Designing a minibinder against an anti-sigma factor antagonist

Target, an anti-sigma factor antagonist: MSMKVQTRLVDGVTILDLSGRITLGEGSVTIRDAVRDVLAKGSKKILLNLAEITYIDSSGIGELVSAFTTVKNAGGELKLLNLTKKVHDLLQITKLYTVFDVKDDEASAISSFSK

Starting binder: SSRAERRVLRKARRVLRRGLRRRRRARRRGEPNEAEIGRRAARETIRILKRNGLSEEVVARLLRRLIREFPGLAKYLAEARAEAAAEEAEEEEQ

Co-folded model of the target and the binder:
């Protein structure tokens, strides 16, 4: 039941394929560490693939926003891909959806990053 | 209105700046409460945004701006907003 992260590099964009639950503790720490690692390696174009995220709590919402601000402050871009209905509805209810650039197609998401 | 938004934003900024100063002091002193200070400042900020007659659209816009202005408190602001939304949903069911 732990959260898992797989990393891909496509056309200069680092894609983090996330699966499981983004909750207080393990899930939140895993995302934070993965994003910090990508930035430390010099990649500043980060796409979070959320297609396999089945649940998120308030701490997880906080961690997504933290990831966004961390990347932006490093001069990079972070985008979300493939929100599940659960995640989408929670971002809408909290009015935090507009904080993010949300995509629903991997190819178009990759091409939307700055050169 | 634009005047009400500016007043609310000034109040929210004061709370968040105080929260950052208190977090920095706690950090220098090695105190373990840095996260709780951030959460408290964020919760107070959410209350300010919601208790001044602003529409939900305006609240969302101001929150987005505050998240961008205060990256060190951004996760606590988002967490506090999500907590408040959950509490509102529970109250409507009762």
């Amino acid at each position: 039941m732990s959260m898992k992260v797989q990393t891909r590099l496509v056309d200069g964009v680092t894609i983090l394929d996330l699966s499981g639950r983004i909750t207080l503790g393990e899930g939140s720490v895993t995302i934070r560490d993965a994003v910090r690692d990508v930035l430390a390696k010099g990649s500043k174009k980060i796409l979070l693939n959320l297609a396999e995220i089945t649940y998120i709590d308030s701490s997880g919402i906080g961690e997504l926003v933290s990831a966004f601000t961390t990347v932006k402050n490093a001069g990079g871009e972070l985008k979300l891909l493939n929100l599940t209905k659960k995640v989408h509805d929670l971002l809408q209810i909290t009015k935090l959806y507009t904080v993010f650039d949300v995509k629903d197609d991997e190819a178009s998401a990759i091409s939307s990053f700055s050169k | 209105s634009s005047r009400a938004e500016r007043r609310v934003l000034r109040k929210a900024r004061r709370v968040l700046r105080r929260g950052l100063r208190r977090r920095r002091r706690a950090r220098r002193r090695g105190e373990p409460n840095e996260a709780e200070i951030g959460r408290r400042a964020a919760r107070e900020t959410i209350r300010i945004l919601k208790r001044n007659g602003l529409s939900e659209e305006v609240v969302a816009r101001l929150l987005r701006r505050l998240i961008r202005e205060f990256p060190g408190l951004a996760k606590y602001l988002a967490e506090a907003r999500a907590e408040a939304a959950a509490e509102e949903a529970e109250e409507e069911e009762q």

All structures and changes in binding described here come from computation, not from experiment.

1. Q: What does A78Q/A82I, in the binder's helix 4, do to the starting design? A: It is predicted to destabilize the complex greatly, and no reliable pose emerges. Ala78 lay against the target's Ile61 and Val65, and Ala82 against its Ser58. Larger side chains may crowd this close approach, though either substitution could be responsible. The starting design remains the reference, the best design so far.

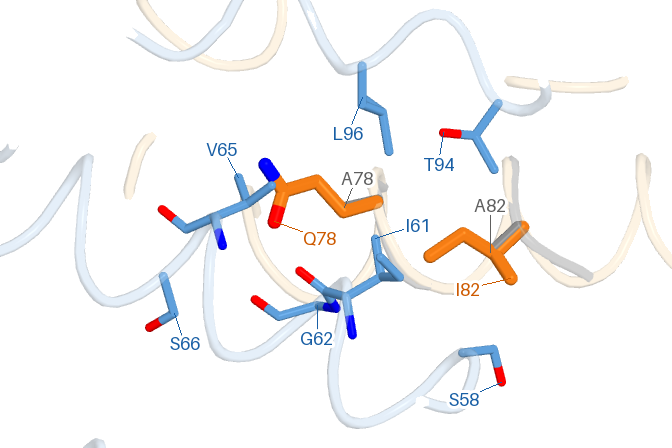
A78Q/A82I laid onto the starting pose near the target's Ser58, Ile61 and Val65, with old side chains gray, new ones orange and target residues blue. Dashes in these pictures mark polar contacts in a single prediction; the text goes by what most predictions agree on, which may be fewer bonds.

2. Q: How does K75R/E79Q/A85T, also in helix 4, compare? A: The predicted effect is positive. Arg75 keeps the lysine's contacts, including a salt bridge to the target's Glu63. Gln79 adds the target's Ser59 to its contact with Ser58, and Thr85 reaches Ile93 as well as Thr94. Broader packing may explain the gain, but no substitution can be credited alone. This variant becomes the reference.

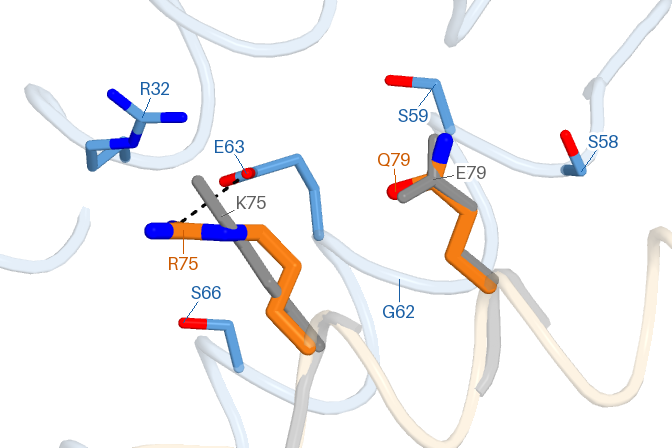
K75R and E79Q with the target's Ser58, Ser59 and Glu63.

3. Q: What happens with A86L/A89E, farther along helix 4? A: Binding is predicted to strengthen. Neither alanine touched the target steadily. Now Leu86 grazes the target's Leu90 and Glu89 rests on Ile93, although the binder's Arg81 stops packing on Thr94. The longer side chains may help by extending the interface, and both are carried forward.

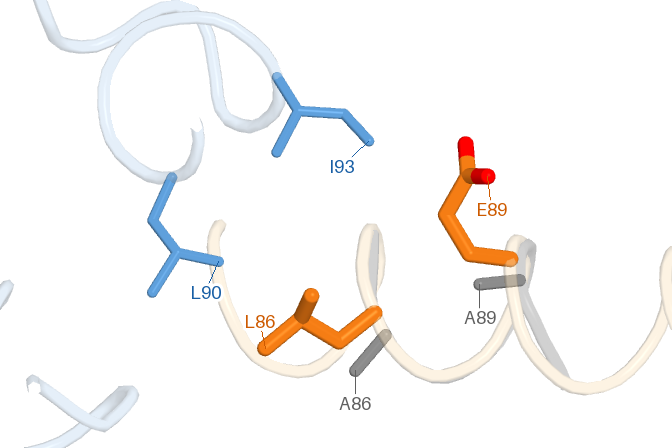
A86L and A89E beside the target's Leu90 and Ile93.

4. Q: What about A74M/E89I, at opposite ends of helix 4? A: The predicted effect is strongly negative, with no dependable pose. Ala74 sat against the target's Thr69, and Glu89 against its Ile93. Methionine may not fit where alanine did, but the pair leaves the cause uncertain. The reference stands.

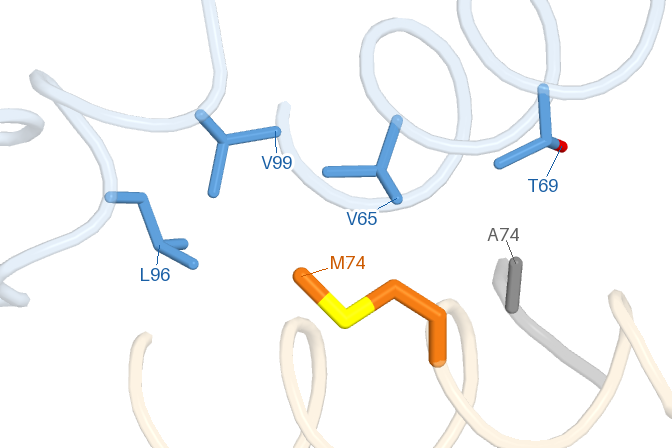
A74M near the target's Val65 and Thr69.

5. Q: What does A82V do alone, midway along helix 4? A: It is predicted to stabilize the complex. Valine keeps the alanine's contacts with the target's Ser58 and Ile61 and adds Thr94, probably filling spare room. Nearby, the binder's Glu83 gains a hydrogen bond to Ser58, and Arg81 shifts its packing from Lys95 back to Thr94. This is the new reference.

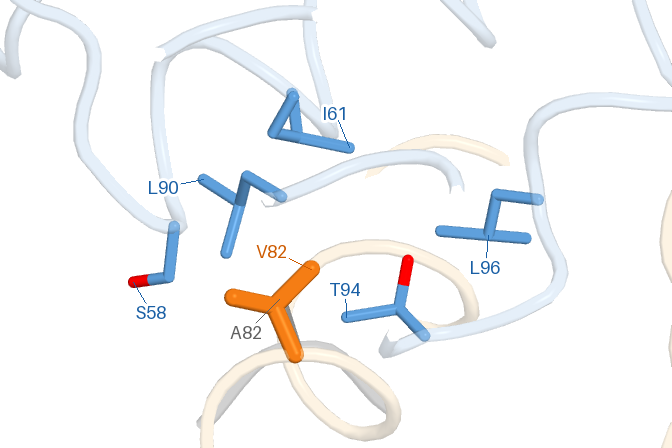
A82V among the target's Ser58, Ile61 and Thr94.

6. Q: How does helix 3 respond to I67N/R68W? A: Predicted binding weakens sharply, so the variant is dropped. Ile67 packed against the target's Val65, which the polar asparagine only brushes. Trp68 merely trades a faint contact with the target's Lys72 for one with Asn73. Lost hydrophobic packing at position 67 is a plausible cause.

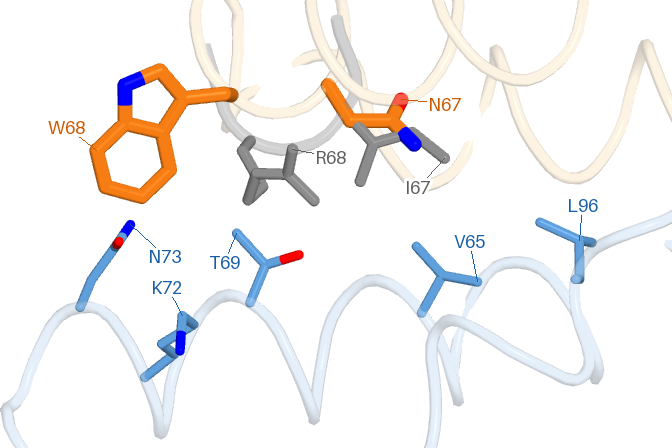
I67N and R68W with the target's Val65, Lys72 and Asn73.

7. Q: What follows from E56Q/A78R, in helices 3 and 4? A: The complex is predicted to be far less stable, and its pose is unresolved. Glu56 only skimmed the target's Lys95, whereas Ala78 packed on Val65. Both variants that enlarge position 78 lose the pose, suggesting a tight space, though neither isolates that change. The reference is unchanged.

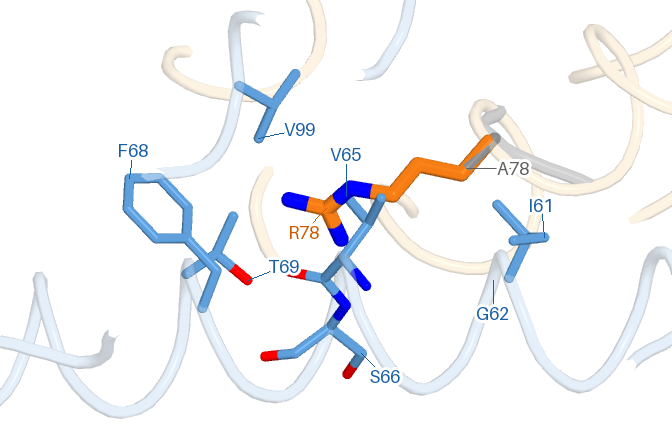
A78R laid onto the reference pose near the target's Ile61, Val65 and Phe68.

8. Q: What is the effect of R81Y in helix 4? A: It is predicted to weaken binding and is not kept. Arg81 donated a hydrogen bond to the backbone of the target's Thr94 and packed on Thr94 and Leu96. Tyrosine retains only the Leu96 contact. The binder's Leu86 packs more closely, but apparently cannot make up for the lost bond and packing.

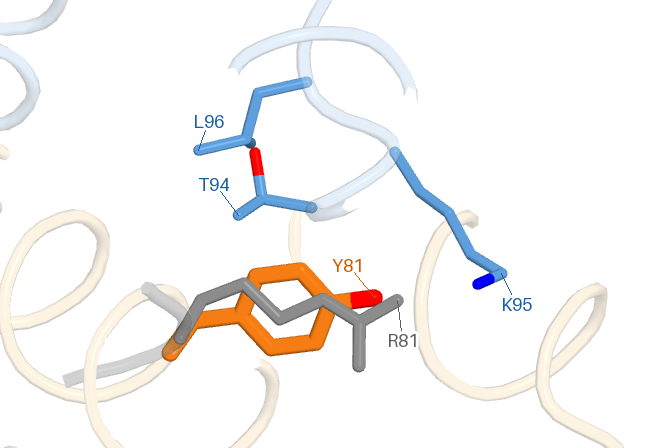
R81Y beside the target's Thr94, Lys95 and Leu96.

9. Q: What does E89S do near the end of helix 4? A: The predicted effect is about neutral. The short serine gives up the glutamate's contact with the target's Ile93, which therefore seems to contribute little. The reference keeps Glu89.

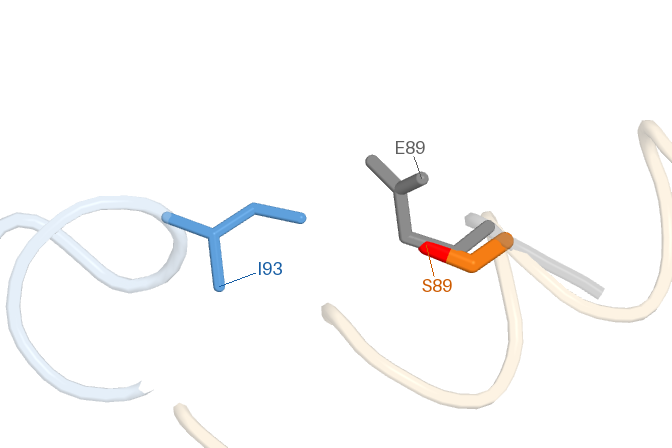
E89S near the target's Ile93.

10. Q: How does I67M/R75H/R81M, spanning helices 3 and 4, fare? A: It is predicted to destabilize the complex. Met67 reaches beyond the target's Val65 to Leu96 and Val99. However, His75 loses the arginine's salt bridge to Glu63 and hydrogen bond to Ser66, and Met81 cannot bond to the Thr94 backbone. These losses seem to outweigh both the added packing and a new salt bridge from the binder's Glu56 to Lys95. None is retained.

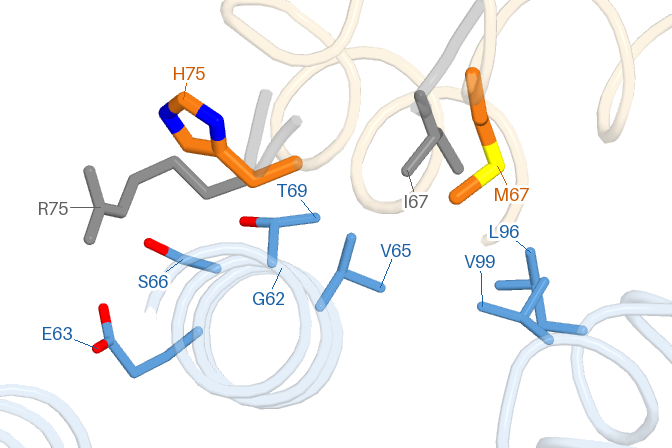
R75H and I67M with the target's Glu63, Val65, Ser66, Leu96 and Val99.

11. Q: What comes of E56I/E57Q in helix 3 together with E83M in helix 4? A: The predicted effect is heavily negative. Ile56 packs on the target's Lys95, but uncharged Gln57 loses the salt bridge to it. Met83 still touches the target's Ser58, without the glutamate's hydrogen bond. Nonpolar contact appears a poor exchange for these polar links, and the reference holds.

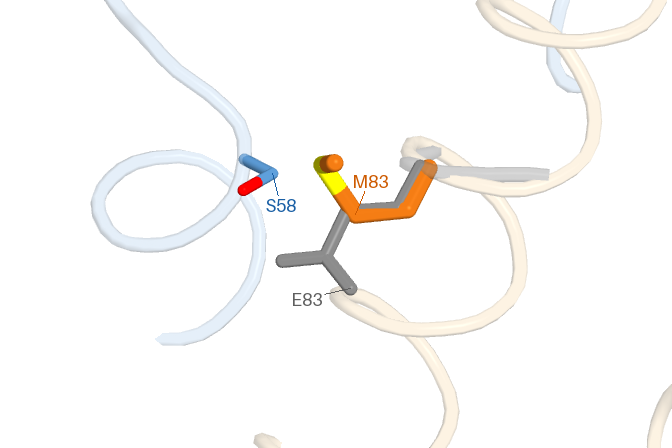
E83M next to the target's Ser58.

12. Q: And E57D/I67N in helix 3, with T85Y in helix 4? A: This variant is predicted to weaken binding greatly and is set aside. Asp57 preserves the salt bridge to the target's Lys95 but not the packing, while Tyr85 meets Ile93 and Thr94 as threonine did. Asn67 has no stable contact. Its loss of Val65 echoes variant 6 and makes it the leading suspect.

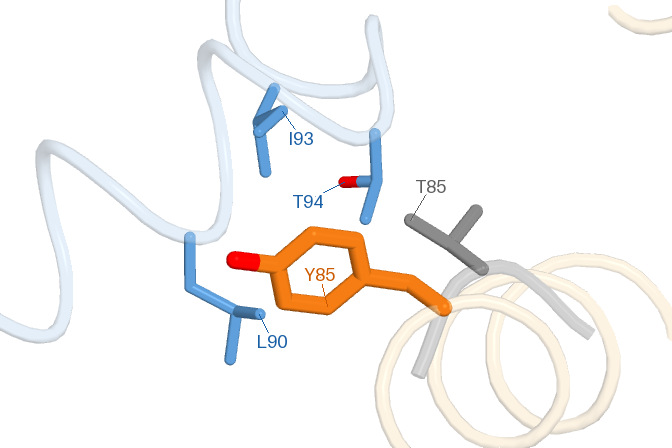
T85Y with the target's Leu90, Ile93 and Thr94.

13. Q: What does R68K/A74G/V82A, across both helices, bring? A: A large destabilization is predicted. Lys68 loses a marginal contact with the target's Lys72, and Gly74 gives up the packing on Thr69. Ala82 touches Ser58 but no longer Ile61 or Thr94, and the binder's Glu83 loses its bond to Ser58. Undoing the gain of variant 5 probably accounts for part of the drop. The reference stays.

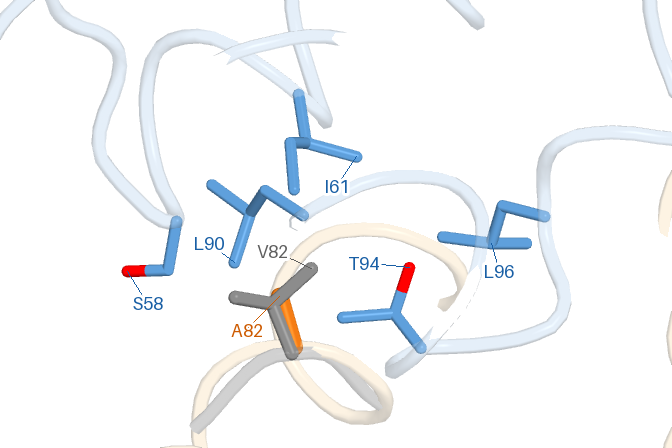
V82A among the target's Ser58, Ile61 and Thr94.

14. Q: What does the single substitution Q79L do in helix 4? A: It is predicted to weaken binding markedly, so Gln79 stays. Glutamine lay against the target's Ser58 and Ser59. Leucine keeps only Ser58, and the binder's Glu83 also loses its hydrogen bond there. These serines likely suit a neighbor that can hydrogen-bond better than a purely nonpolar one.

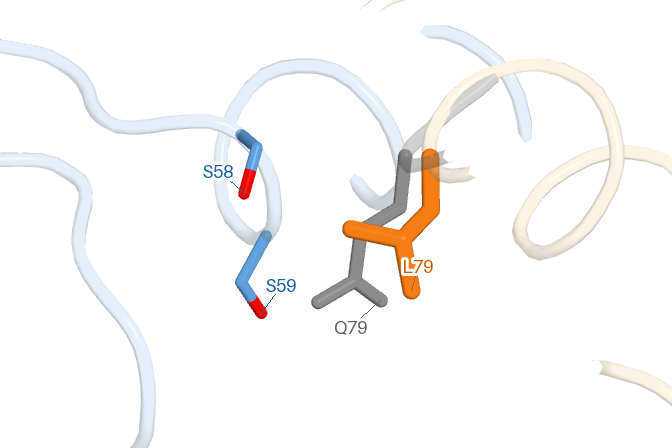
Q79L beside the target's Ser58 and Ser59.

15. Q: What if R75E reverses a charge in helix 4? A: The predicted effect is negative. Arg75 was close to the target's like-charged Arg32, but it paired with Glu63 and hydrogen-bonded to Ser66. Glutamate loses both links and puts its own negative charge beside Glu63, which seems to matter more than any relief near Arg32. Arginine is retained.

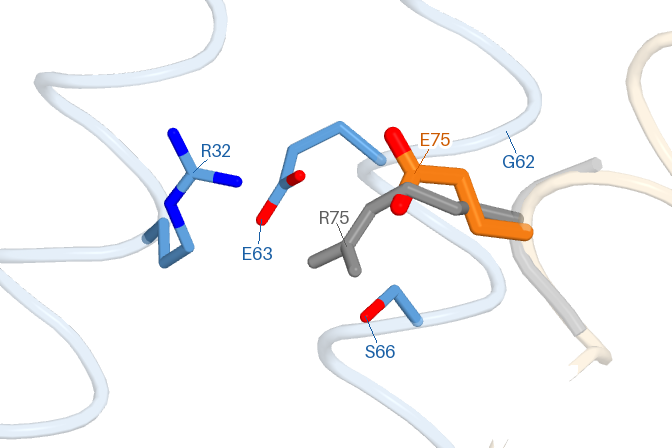
R75E with the target's Arg32, Glu63 and Ser66.

16. Q: How does R64L/A74G, in helices 3 and 4, perform? A: It is predicted to destabilize the complex and is discarded. Leu64 still packs on the target's Val99 but loses the arginine's hydrogen bond and packing with Thr98. Gly74 leaves Thr69, only grazing Val65, and glycine may also loosen the helix. Either substitution could contribute.

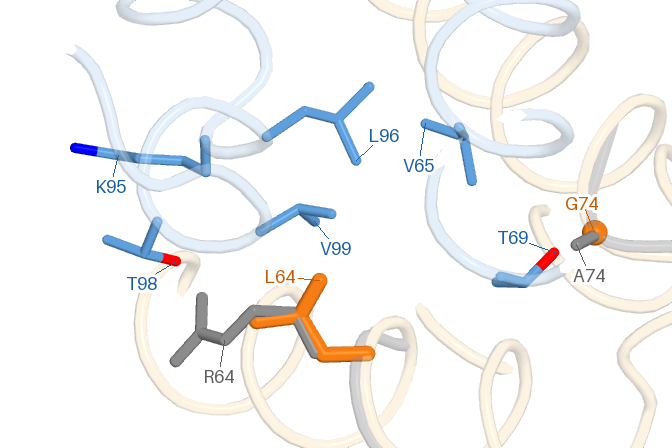
R64L and A74G near the target's Thr69, Thr98 and Val99.

17. Q: What results from T85V/E89F, late in helix 4? A: Predicted binding is essentially unchanged. Val85 covers the target's Ile93 and Thr94 as threonine did, and Phe89 takes the glutamate's place on Ile93. Extra hydrophobicity seems to add little at this edge, so the reference is kept.

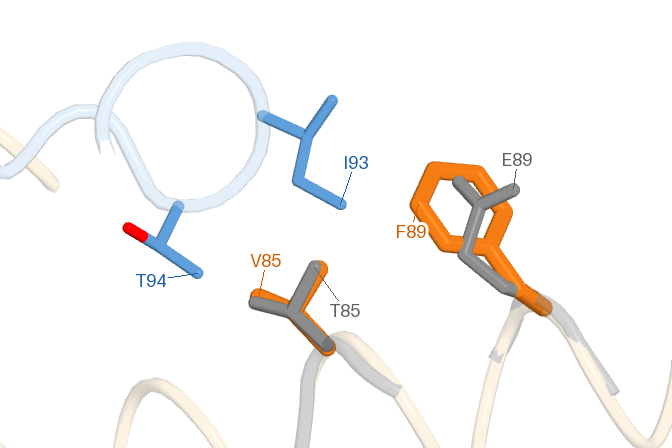
T85V and E89F against the target's Ile93 and Thr94.

18. Q: What does P71A, in the loop before helix 4, do together with L86K in that helix? A: Binding is predicted to weaken, and neither is adopted. Ala71 brushes the target's Thr69 and Asn73 as proline did, while Lys86 loses a light touch on Leu90. Such small contact changes do not readily explain the result.

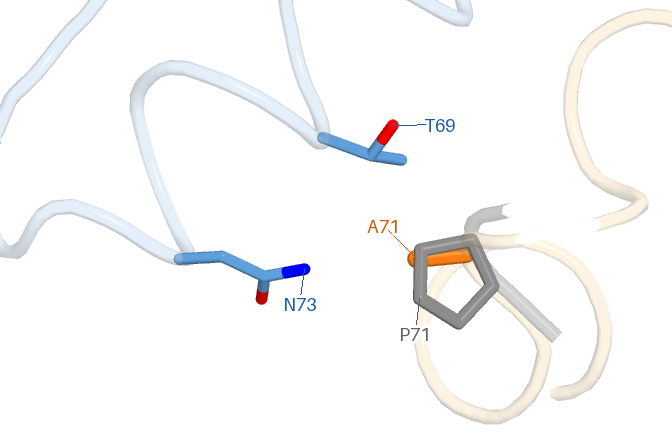
P71A near the target's Thr69 and Asn73.

The best design overall is variant 5, carrying K75R/E79Q/A82V/A85T/A86L/A89E. It is predicted to bind far more strongly than the starting design, with a confidently modelled interface.

Final binder: SSRAERRVLRKARRVLRRGLRRRRRARRRGEPNEAEIGRRAARETIRILKRNGLSEEVVARLLRRLIREFPGLARYLAQARVEATLEEEEEEEQ

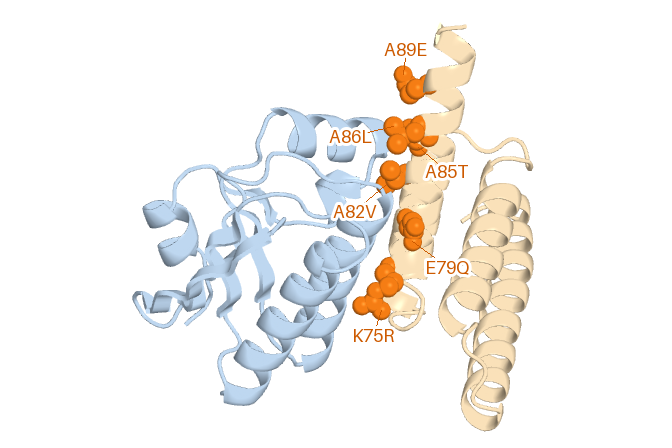
The final complex, with the target pale blue, the binder pale orange and the side chains that differ from the start as orange spheres.

The predictions favor a binder whose helices 3 and 4 combine close packing with well-placed polar groups. Single substitutions give the clearest evidence: valine at binder position 82 against the target's Ile61 and Thr94, glutamine at 79 beside Ser58 and Ser59, arginine at 75 for Glu63 and Ser66, and arginine at 81 for the Thr94 backbone.

Combined substitutions suggest keeping alanine at binder positions 74 and 78, and a hydrophobic side chain at 67 against the target's Val65. They also support the binder's Glu57, Arg64 and Glu83 as partners for the target's Lys95, Thr98 and Ser58, respectively. The edge near the target's Ile93 is more tolerant, accepting serine at 89, or valine at 85 with phenylalanine at 89.

The predictions argue against bulk at 74 or 78, glycine at 74, asparagine at 67, a negative charge at 75, and trading the polar partners for nonpolar side chains.